Side-chain replacements in a minibinder against FAD synthase

The target is FAD synthase from the TACK group of archaea.

Target sequence: MSSWRTDEERLLKYFNYVEKIIRGMKLKAPQYLKAQVEMIVDNAKRYYYDAKHYMGLKDYPTSYICIAYCEGLLDTLKFLNLIEVTEEERVMVEKRRRVMVAGVFDIVHPGHIYLISKAAELGDVIVVVARDSTVERLKGRRPVIPEGQRLEVVKNIKGVSEAVLGKEGEDMLKIVEELKPNVILLGPNQNFNEEKLKRDLELRGLKVDVIRLREVYEAYELCSTSKIIKEILRREDLRKLLNC

Starting binder sequence: SGELRRALEESERRFRELVAELERRGLEEAARILRSLQENARVDPDDVTQQLVFIVKLVGIAMGFLRAAQ

A model of the two together, with the target as the first chain:
């Protein structure tokens, strides 16, 4: 396909795309960034006009450089949510980032759904479901729901791209080495030392961002497995129904 | 052409310098994003123009990150 196009035809596609962004973009910058965003936009427009100038001189290499740089500056503003454009193209990095979430996911509740939805805002979500043996070693008891069933439920949660079982043993870093995520998103109550985890990953040559979701989701009363279990055990009618 | 090839090599060098500058300023996520984009590029290895446009776009993104930060 590219062998059928002249430099001018190729450049006109880039010009048309950039022109649509410039005409249709709306600045979304907060006040403290407004001057910086305006400078980036002005710089991009200057390179756009330079690109047209050099195309007219048939200096196609210089024209390509100018228009590509222009597009890169504008793409940065899209990455940072500092402009809104009419086309619905997302920044390339956000669509290709792989976000790992690890957890037990025993009795699934809205807190789990919220965590996954926040991970999905950052990229493609890979969930690592803890094995029964791992939970028993760390917490002294197995989960209510067996690992194979927990995995199947998680695979079908909206926003999950992939779900896998964790490794036996304590080496979380091994599963990270295999999956090679760009981001690890920790829930607010997960018992990990963020800084130690990031340092351990760096020592293994893994460049992974570790982010903690600080917000505890409590829009409903039963937003944890413990609260659900407590409610079941509190209800006399359920115990009588089950002859317990 | 050799002019395009030379521009490509210079732009690749410029990109590496800008990524290193992002790291020095503590903008590690931005640097990782850019390296990932380069490593996962789906550009035709036989189309020097496409390669040049791609790497110069990455240079523009890196400069945008640096300018937005200060």
């Amino acid at each position: 396909m590219s062998s059928w196009r002249t430099d001018e035809e190729r450049l006109l596609k880039y010009f048309n795309y950039v022109e649509k962004i410039i005409r249709g973009m709306k600045l979304k910058a907060p006040q403290y960034l407004k001057a910086q965003v305006e400078m980036i936009v002005d710089n991009a427009k200057r390179y756009y006009y330079d690109a047209k100038h050099y195309m007219g001189l048939k200096d196609y290499p210089t024209s390509y450089i100018c228009i590509a740089y222009c597009e890169g500056l504008l793409d940065t503003l899209k990455f940072l949510n500092l402009i809104e454009v009419t086309e619905e193209e997302r920044v390339m990095v956000e669509k290709r980032r792989r976000v790992m979430v690890a957890g037990v996911f025993d009795i699934v509740h809205p807190g789990h759904i919220y965590l996954i939805s926040k991970a999905a805002e950052l990229g493609d979500v890979i969930v690592v479901v803890a094995r029964d043996s791992t939970v028993e070693r760390l917490k002294g008891r197995r989960p209510v729901i067996p690992e194979g069933q927990r995995l199947e439920v998680v695979k079908n949660i909206k926003g999950v791209s992939e779900a896998v079982l964790g490794k036996e043993g304590e080496d979380m870093l091994k599963i990270v080495e295999e999956l090679k995520p760009n981001v690890i998103l920790l829930g607010p109550n997960q018992n990990f030392n963020e800084e130690k985890l990031k340092r351990d990953l760096e020592l293994r040559g893994l460049k992974v961002d570790v982010i903690r979701l600080r917000e505890v989701y409590e829009a409903y009363e039963l937003c944890s497995t413990s609260k659900i279990i407590k409610e079941i055990l509190r209800r006399e009618d359920l115990r009588k129904l089950l002859n317990c | 052409s050799g002019e395009l090839r030379r521009a490509l090599e210079e732009s690749e060098r410029r990109f590496r310098e800008l990524v290193a500058e992002l790291e020095r300023r503590g903008l590690e996520e931005a640097a990782r994003i850019l390296r990932s984009l380069q490593e996962n590029a789906r550009v035709d290895p036989d189309d020097v123009t496409q390669q040049l446009v791609f790497i110069v776009k990455l240079v523009g993104i890196a400069m945008g990150f640096l300018r937005a930060a200060q």

However plausible they seem, all structures and binding effects described here are computed, not measured.

Candidate 1. The first replacement is K57R. Lys57, in the binder's third helix, forms salt bridges with the target's Glu71 and Asp75. Against the starting design, the predicted result is far better. Arg57 keeps both bridges, lies against target Met92 and hydrogen-bonds to the backbone of target Arg90 and Val91, despite the like charge of Arg90. Binder Phe54 also meets target Met92 and Val93. The broad guanidinium group probably helps by serving the acids and the backbone at once. This design becomes the template, the best so far, on which later candidates are built.

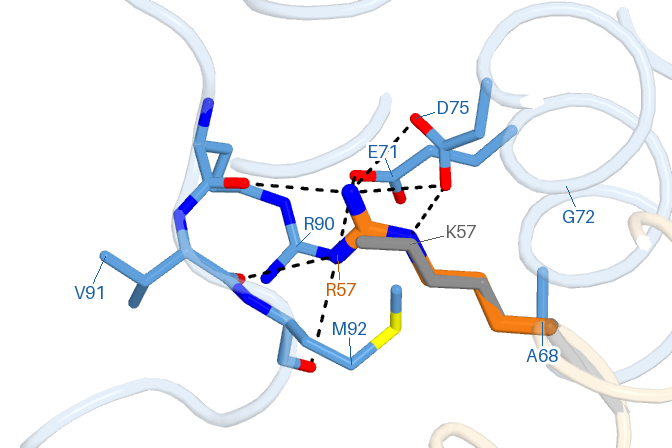
K57R near target Glu71, Asp75, Arg90, Val91 and Met92, with the old binder laid onto the new pose, the old side chain gray, the new one orange and target residues blue. Each close-up shows one of several predicted models, with close polar atoms joined by dashes; only those that persist from model to model count as bonds in the text.

Candidate 2. T49P+M63Y+R67A alters three positions in the third helix. Thr49 rests on target Arg10 and Tyr64, Met63 on target Tyr69, and Arg67 on target Ile40. The variant is expected to bind better than the template. Each new residue keeps its predecessor's partners, so the contacts do not explain the gain. Proline may steady the start of the helix, and tyrosine may suit an aromatic neighbor, but no replacement can be credited alone. All three enter the template.

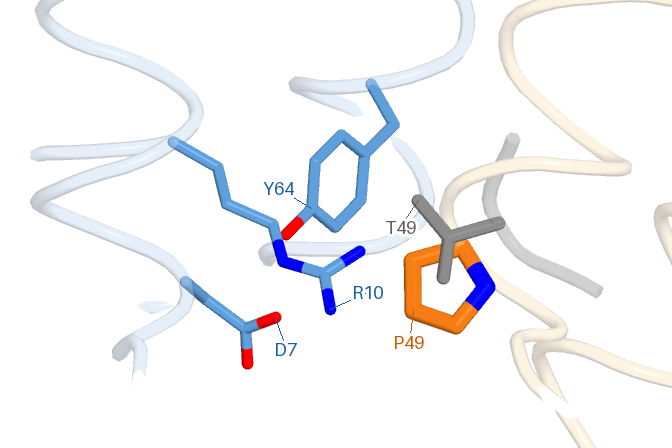
T49P with target Asp7, Arg10 and Tyr64.

Candidate 3. G60Q adds a side chain in the third helix, where Gly60 grazes target Tyr69, Gly72, Leu73 and Thr76. Once it is in the sequence, predicted affinity is far lower. Gln60 presses against Tyr69 and Gly72. Although some contacts appear elsewhere, binder Leu52 and Val56 lose target Ile65, and binder Ile61 loses Gly72. The helices probably approach too closely here to admit glutamine without disturbing its neighbors.

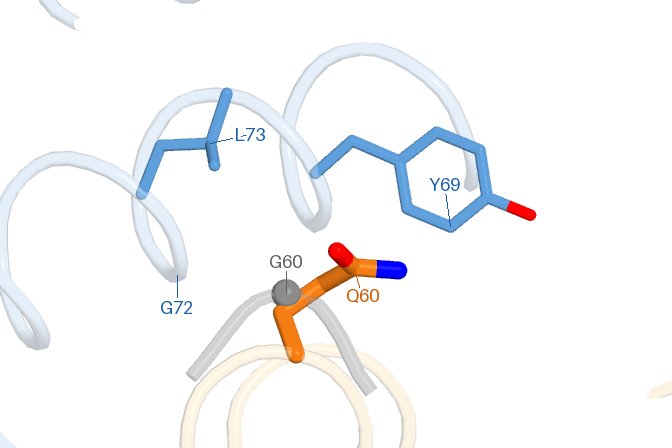
G60Q with target Tyr69, Gly72 and Leu73.

Candidate 4. R57L substitutes a hydrocarbon side chain for the arginine that pairs with target Glu71 and Asp75 and bonds to the backbone of target Arg90. The change sharply decreases the binder's computed affinity. The model cannot place the variant on the target with confidence. Leucine offers neither charge nor side-chain hydrogen bonds, which suggests that this polar network anchors the complex.

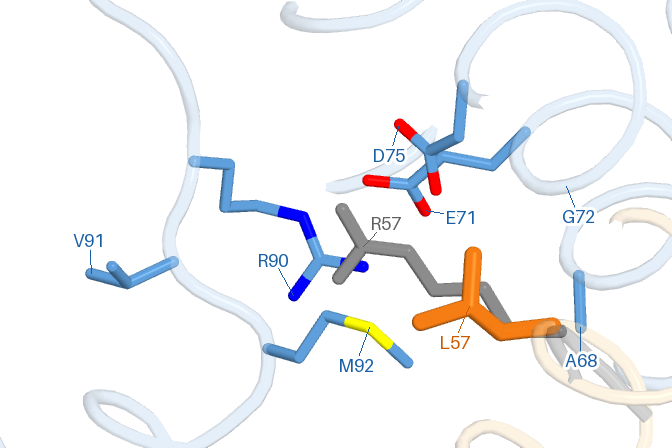
R57L laid onto the earlier design's pose, near target Glu71, Asp75, Arg90 and Met92.

Candidate 5. R42Q+D47T+Y63Q changes two loop residues and one in the third helix. Arg42 brushes target Val93, Asp47 forms a salt bridge with target Arg10, and Tyr63 lies against target Tyr69. The prediction places this candidate far below the template. The binder shifts: Gln42 makes a backbone hydrogen bond with target Arg98, Gln63 still meets Tyr69, Thr47 has no lasting partner, and binder Pro49 leaves target Tyr64. The missing salt bridge is a plausible cause, though its effect cannot be separated from the others.

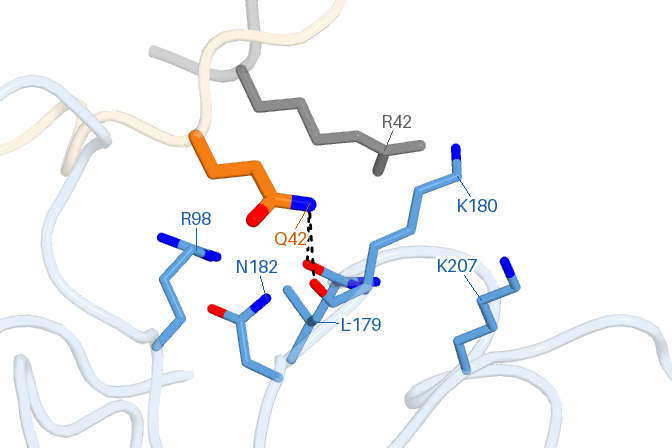
R42Q with target Arg98, Leu179, Lys180, Asn182 and Lys207.

Candidate 6. A67F enlarges Ala67, which sits against target Ile40 near the end of the third helix. This variant is predicted to bind far worse. Phe67 reaches target Met39 and Leu73 as well as Ile40, so the contacts themselves show no defect. Since both alanine and the flexible arginine are accommodated here, a rigid ring may be hard to fit without strain.

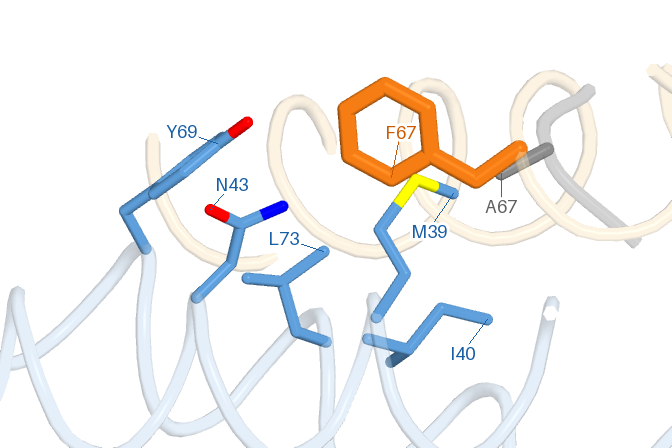
A67F with target Met39, Ile40, Asn43, Tyr69 and Leu73.

Candidate 7. F54D puts an acid in place of Phe54, a third-helix residue that only skims target Met92 in the template. With it in place, modelled affinity is much lower. Asp54 makes no persistent target contact, and a new hydrogen bond from binder Gln50 to target Tyr14 does not compensate. The ring may matter more than its light contact implies, perhaps by covering nonpolar surface or supporting the binder's fold.

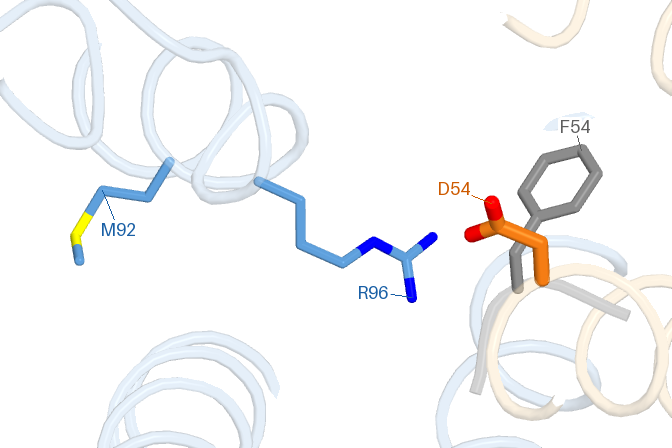
F54D with target Met92 and Arg96.

Candidate 8. F65Q replaces the third-helix ring that lies across target Thr76 and Leu80. The change greatly weakens predicted binding. Gln65 makes only glancing contact with these residues, and binder Ile61 loses target Phe79. This largely nonpolar patch appears to need a broad hydrophobic partner, which an amide cannot supply.

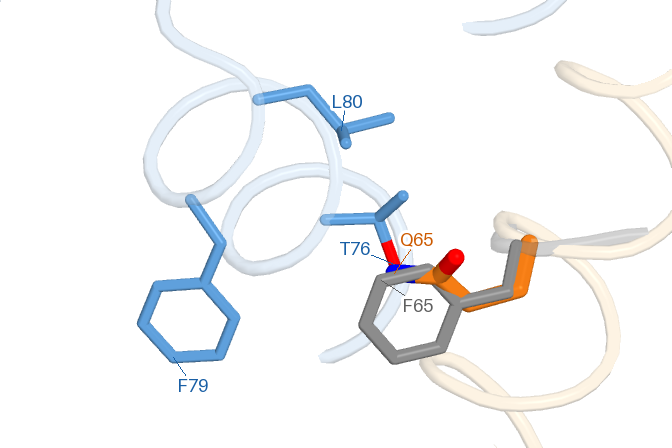
F65Q with target Thr76, Phe79 and Leu80.

Candidate 9. G60S places a small polar residue where Gly60 lightly meets target Tyr69, Gly72, Leu73 and Thr76. Relative to the template, the computed result is worse. Ser60 hydrogen-bonds to the backbone of Tyr69 and Leu73, but binder Ile61 loses its backbone hydrogen bond to Thr76, while binder Tyr63 and Phe65 part from Tyr69 and Thr76 respectively. The penalty is smaller than with glutamine, consistent with a tight space in which added bulk is costly.

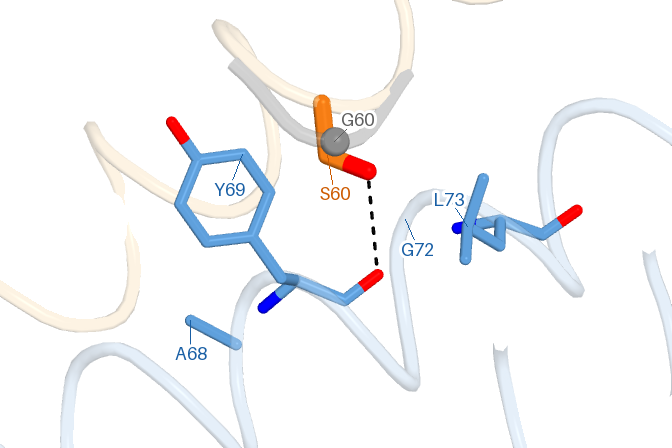
G60S with target Ala68, Tyr69, Gly72 and Leu73.

Candidate 10. L58F exchanges one hydrophobic residue for another in the third helix, where Leu58 has marginal contact with target Met92. The variant is expected to bind much worse. Phe58 has no stable contact with the target. So small a change at the interface hardly explains the result, and the larger ring may instead disturb the binder's own packing.

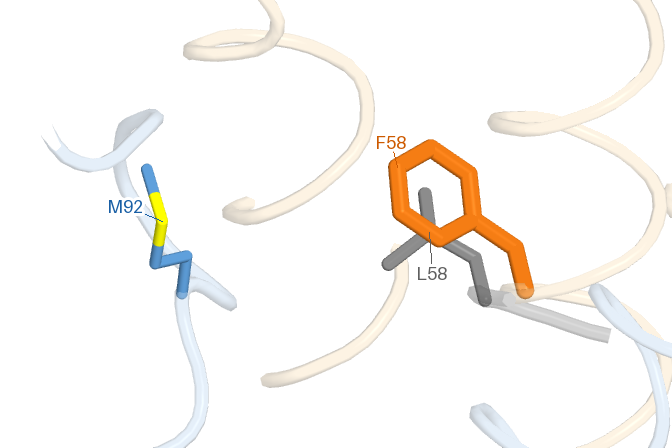
L58F with target Met92.

Candidate 11. R57N puts a short, neutral amide in place of the arginine that engages target Glu71, Asp75, Arg90 and Met92. Once it is introduced, predicted affinity falls steeply. As with leucine, no reliable binding arrangement emerges. Polarity alone seems insufficient: the two carboxylates probably call for both length and positive charge.

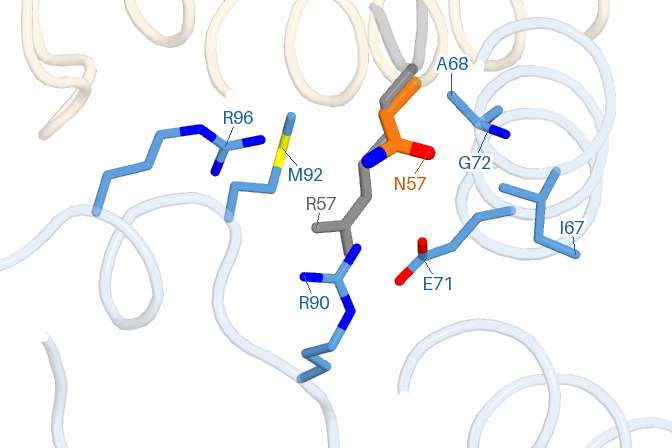
R57N laid onto the earlier design's pose, near target Glu71, Arg90, Met92 and Arg96.

Candidate 12. R42E reverses the charge of the loop residue that brushes target Val93. The change leaves the binder's computed affinity about the same, and the template is retained. Glu42 only skirts target Lys95. The position appears peripheral, which hints, without proving, that the loss in candidate 5 came from the replacements at 47 or 63.

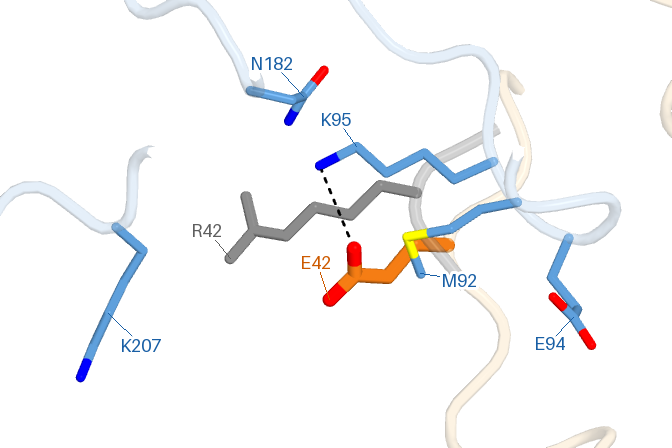
R42E with target Met92, Glu94 and Lys95.

Candidate 13. F54Q tries an uncharged polar residue in place of the ring that skims target Met92. Compared with the template, the prediction is far worse. Gln54, like Asp54, holds no lasting target contact. Because a neutral, helix-friendly residue also fares badly, removal of the hydrophobic ring is a likelier explanation for both results than negative charge.

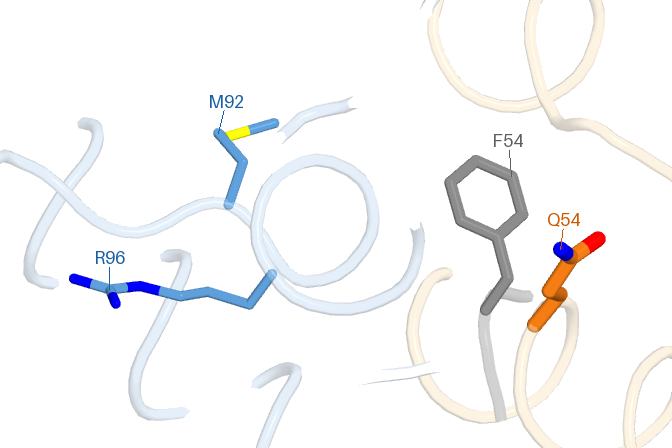
F54Q with target Met92 and Arg96.

Candidate 14. V56A trims a third-helix residue that rests on target Ile65, Ala68 and Tyr69. The variant is predicted to bind better. Ala56 keeps Ile65 and Tyr69; both it and binder Val53 lose Ala68, while binder Leu52 gains target Tyr64. The smaller side chain may let the helix settle more comfortably, and alanine favors helical structure more than valine does. V56A joins the template.

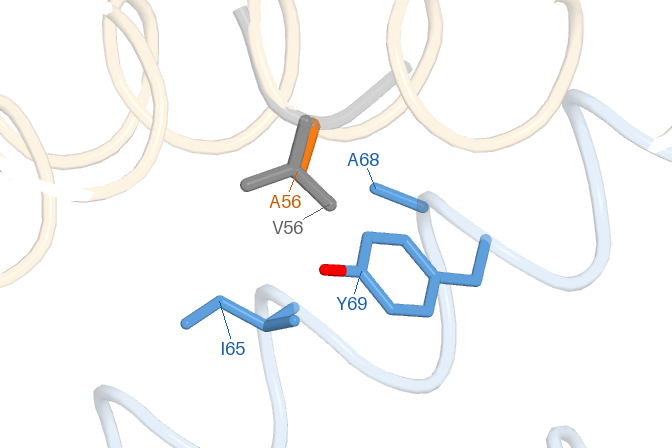
V56A with target Ile65, Ala68 and Tyr69.

Candidate 15. L4A+R14H+D44T changes the first helix and a loop. Leu4 lies against target Pro61 and Tyr64, whereas Arg14 and Asp44 have no regular target partners. With these replacements, expected affinity is far lower. Neither Ala4 nor His14 engages the target, and Thr44 hydrogen-bonds to target Glu162 as the binder moves. Binder Asp47 loses its bridge to target Arg10, and binder Pro49 and Leu52 leave Tyr64. Shortening Leu4 may loosen this end of the interface, but its share of the effect is unresolved.

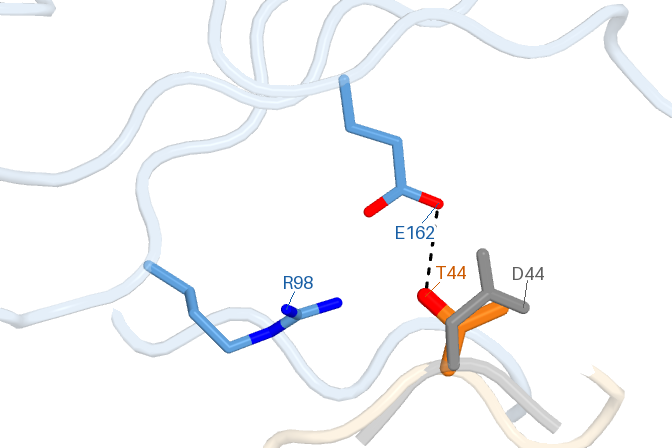
D44T near target Arg98 and Glu162, with the old binder laid onto the new pose.

Candidate 16. I33M alters a second-helix residue that has no sustained contact with the target. The change makes little difference to predicted affinity. Met33 reaches target Phe79, while binder Leu37 leaves Phe79 for target Met92. One hydrophobic contact seems simply to stand in for another, and the template is retained.

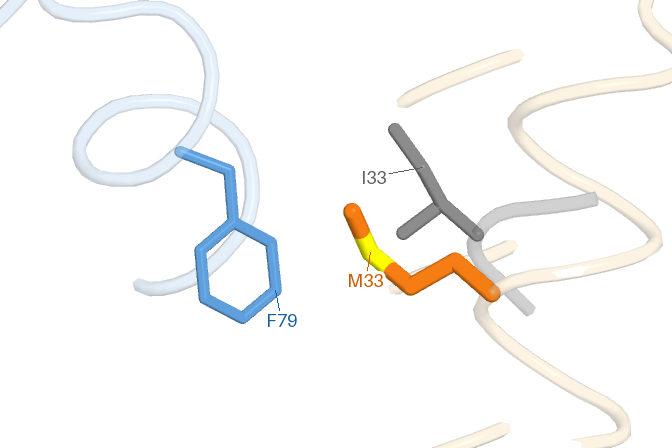
I33M with target Phe79.

The best design is candidate 14, which carries T49P+V56A+R57 from the third helix's first half and its remaining replacements nearer the end, in full T49P+V56A+K57R+M63Y+R67A. Its interface is modelled with confidence, and it is predicted to bind far better than the starting design.

Final binder sequence: SGELRRALEESERRFRELVAELERRGLEEAARILRSLQENARVDPDDVPQQLVFIARLVGIAYGFLAAAQ

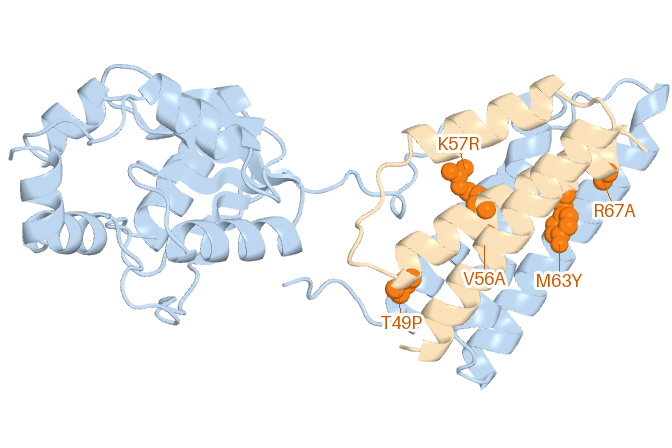
The whole final complex, with the target pale blue, the binder pale orange and side chains that differ from the start as orange spheres.

For this target, the predictions favor a closely fitted, largely hydrophobic helix with a charged anchor. Binder position 57 is best served by arginine, facing target Glu71 and Asp75; lysine does less well, and leucine and asparagine should be avoided. Where the helix passes target Ile65 to Gly72, small residues are preferred: alanine at 56 and glycine at 60.

Larger nonpolar residues cover the flanks. Binder Leu4, Pro49, Leu52 and Val53 gather around target Tyr64, with binder Asp47 pairing with target Arg10 nearby, although none of these is tested alone. Binder Val59 and Tyr63 meet target Tyr69, and binder Leu37, Ile61 and Phe65 cover the patch formed by target Thr76, Phe79 and Leu80. The predictions favor keeping phenylalanine over polar residues at 54 and 65, and avoiding it at 58 and 67, where leucine and alanine do better. Positions 33 and 42 allow some latitude. Throughout, an added contact seems worthwhile only if the neighboring residues keep their fit.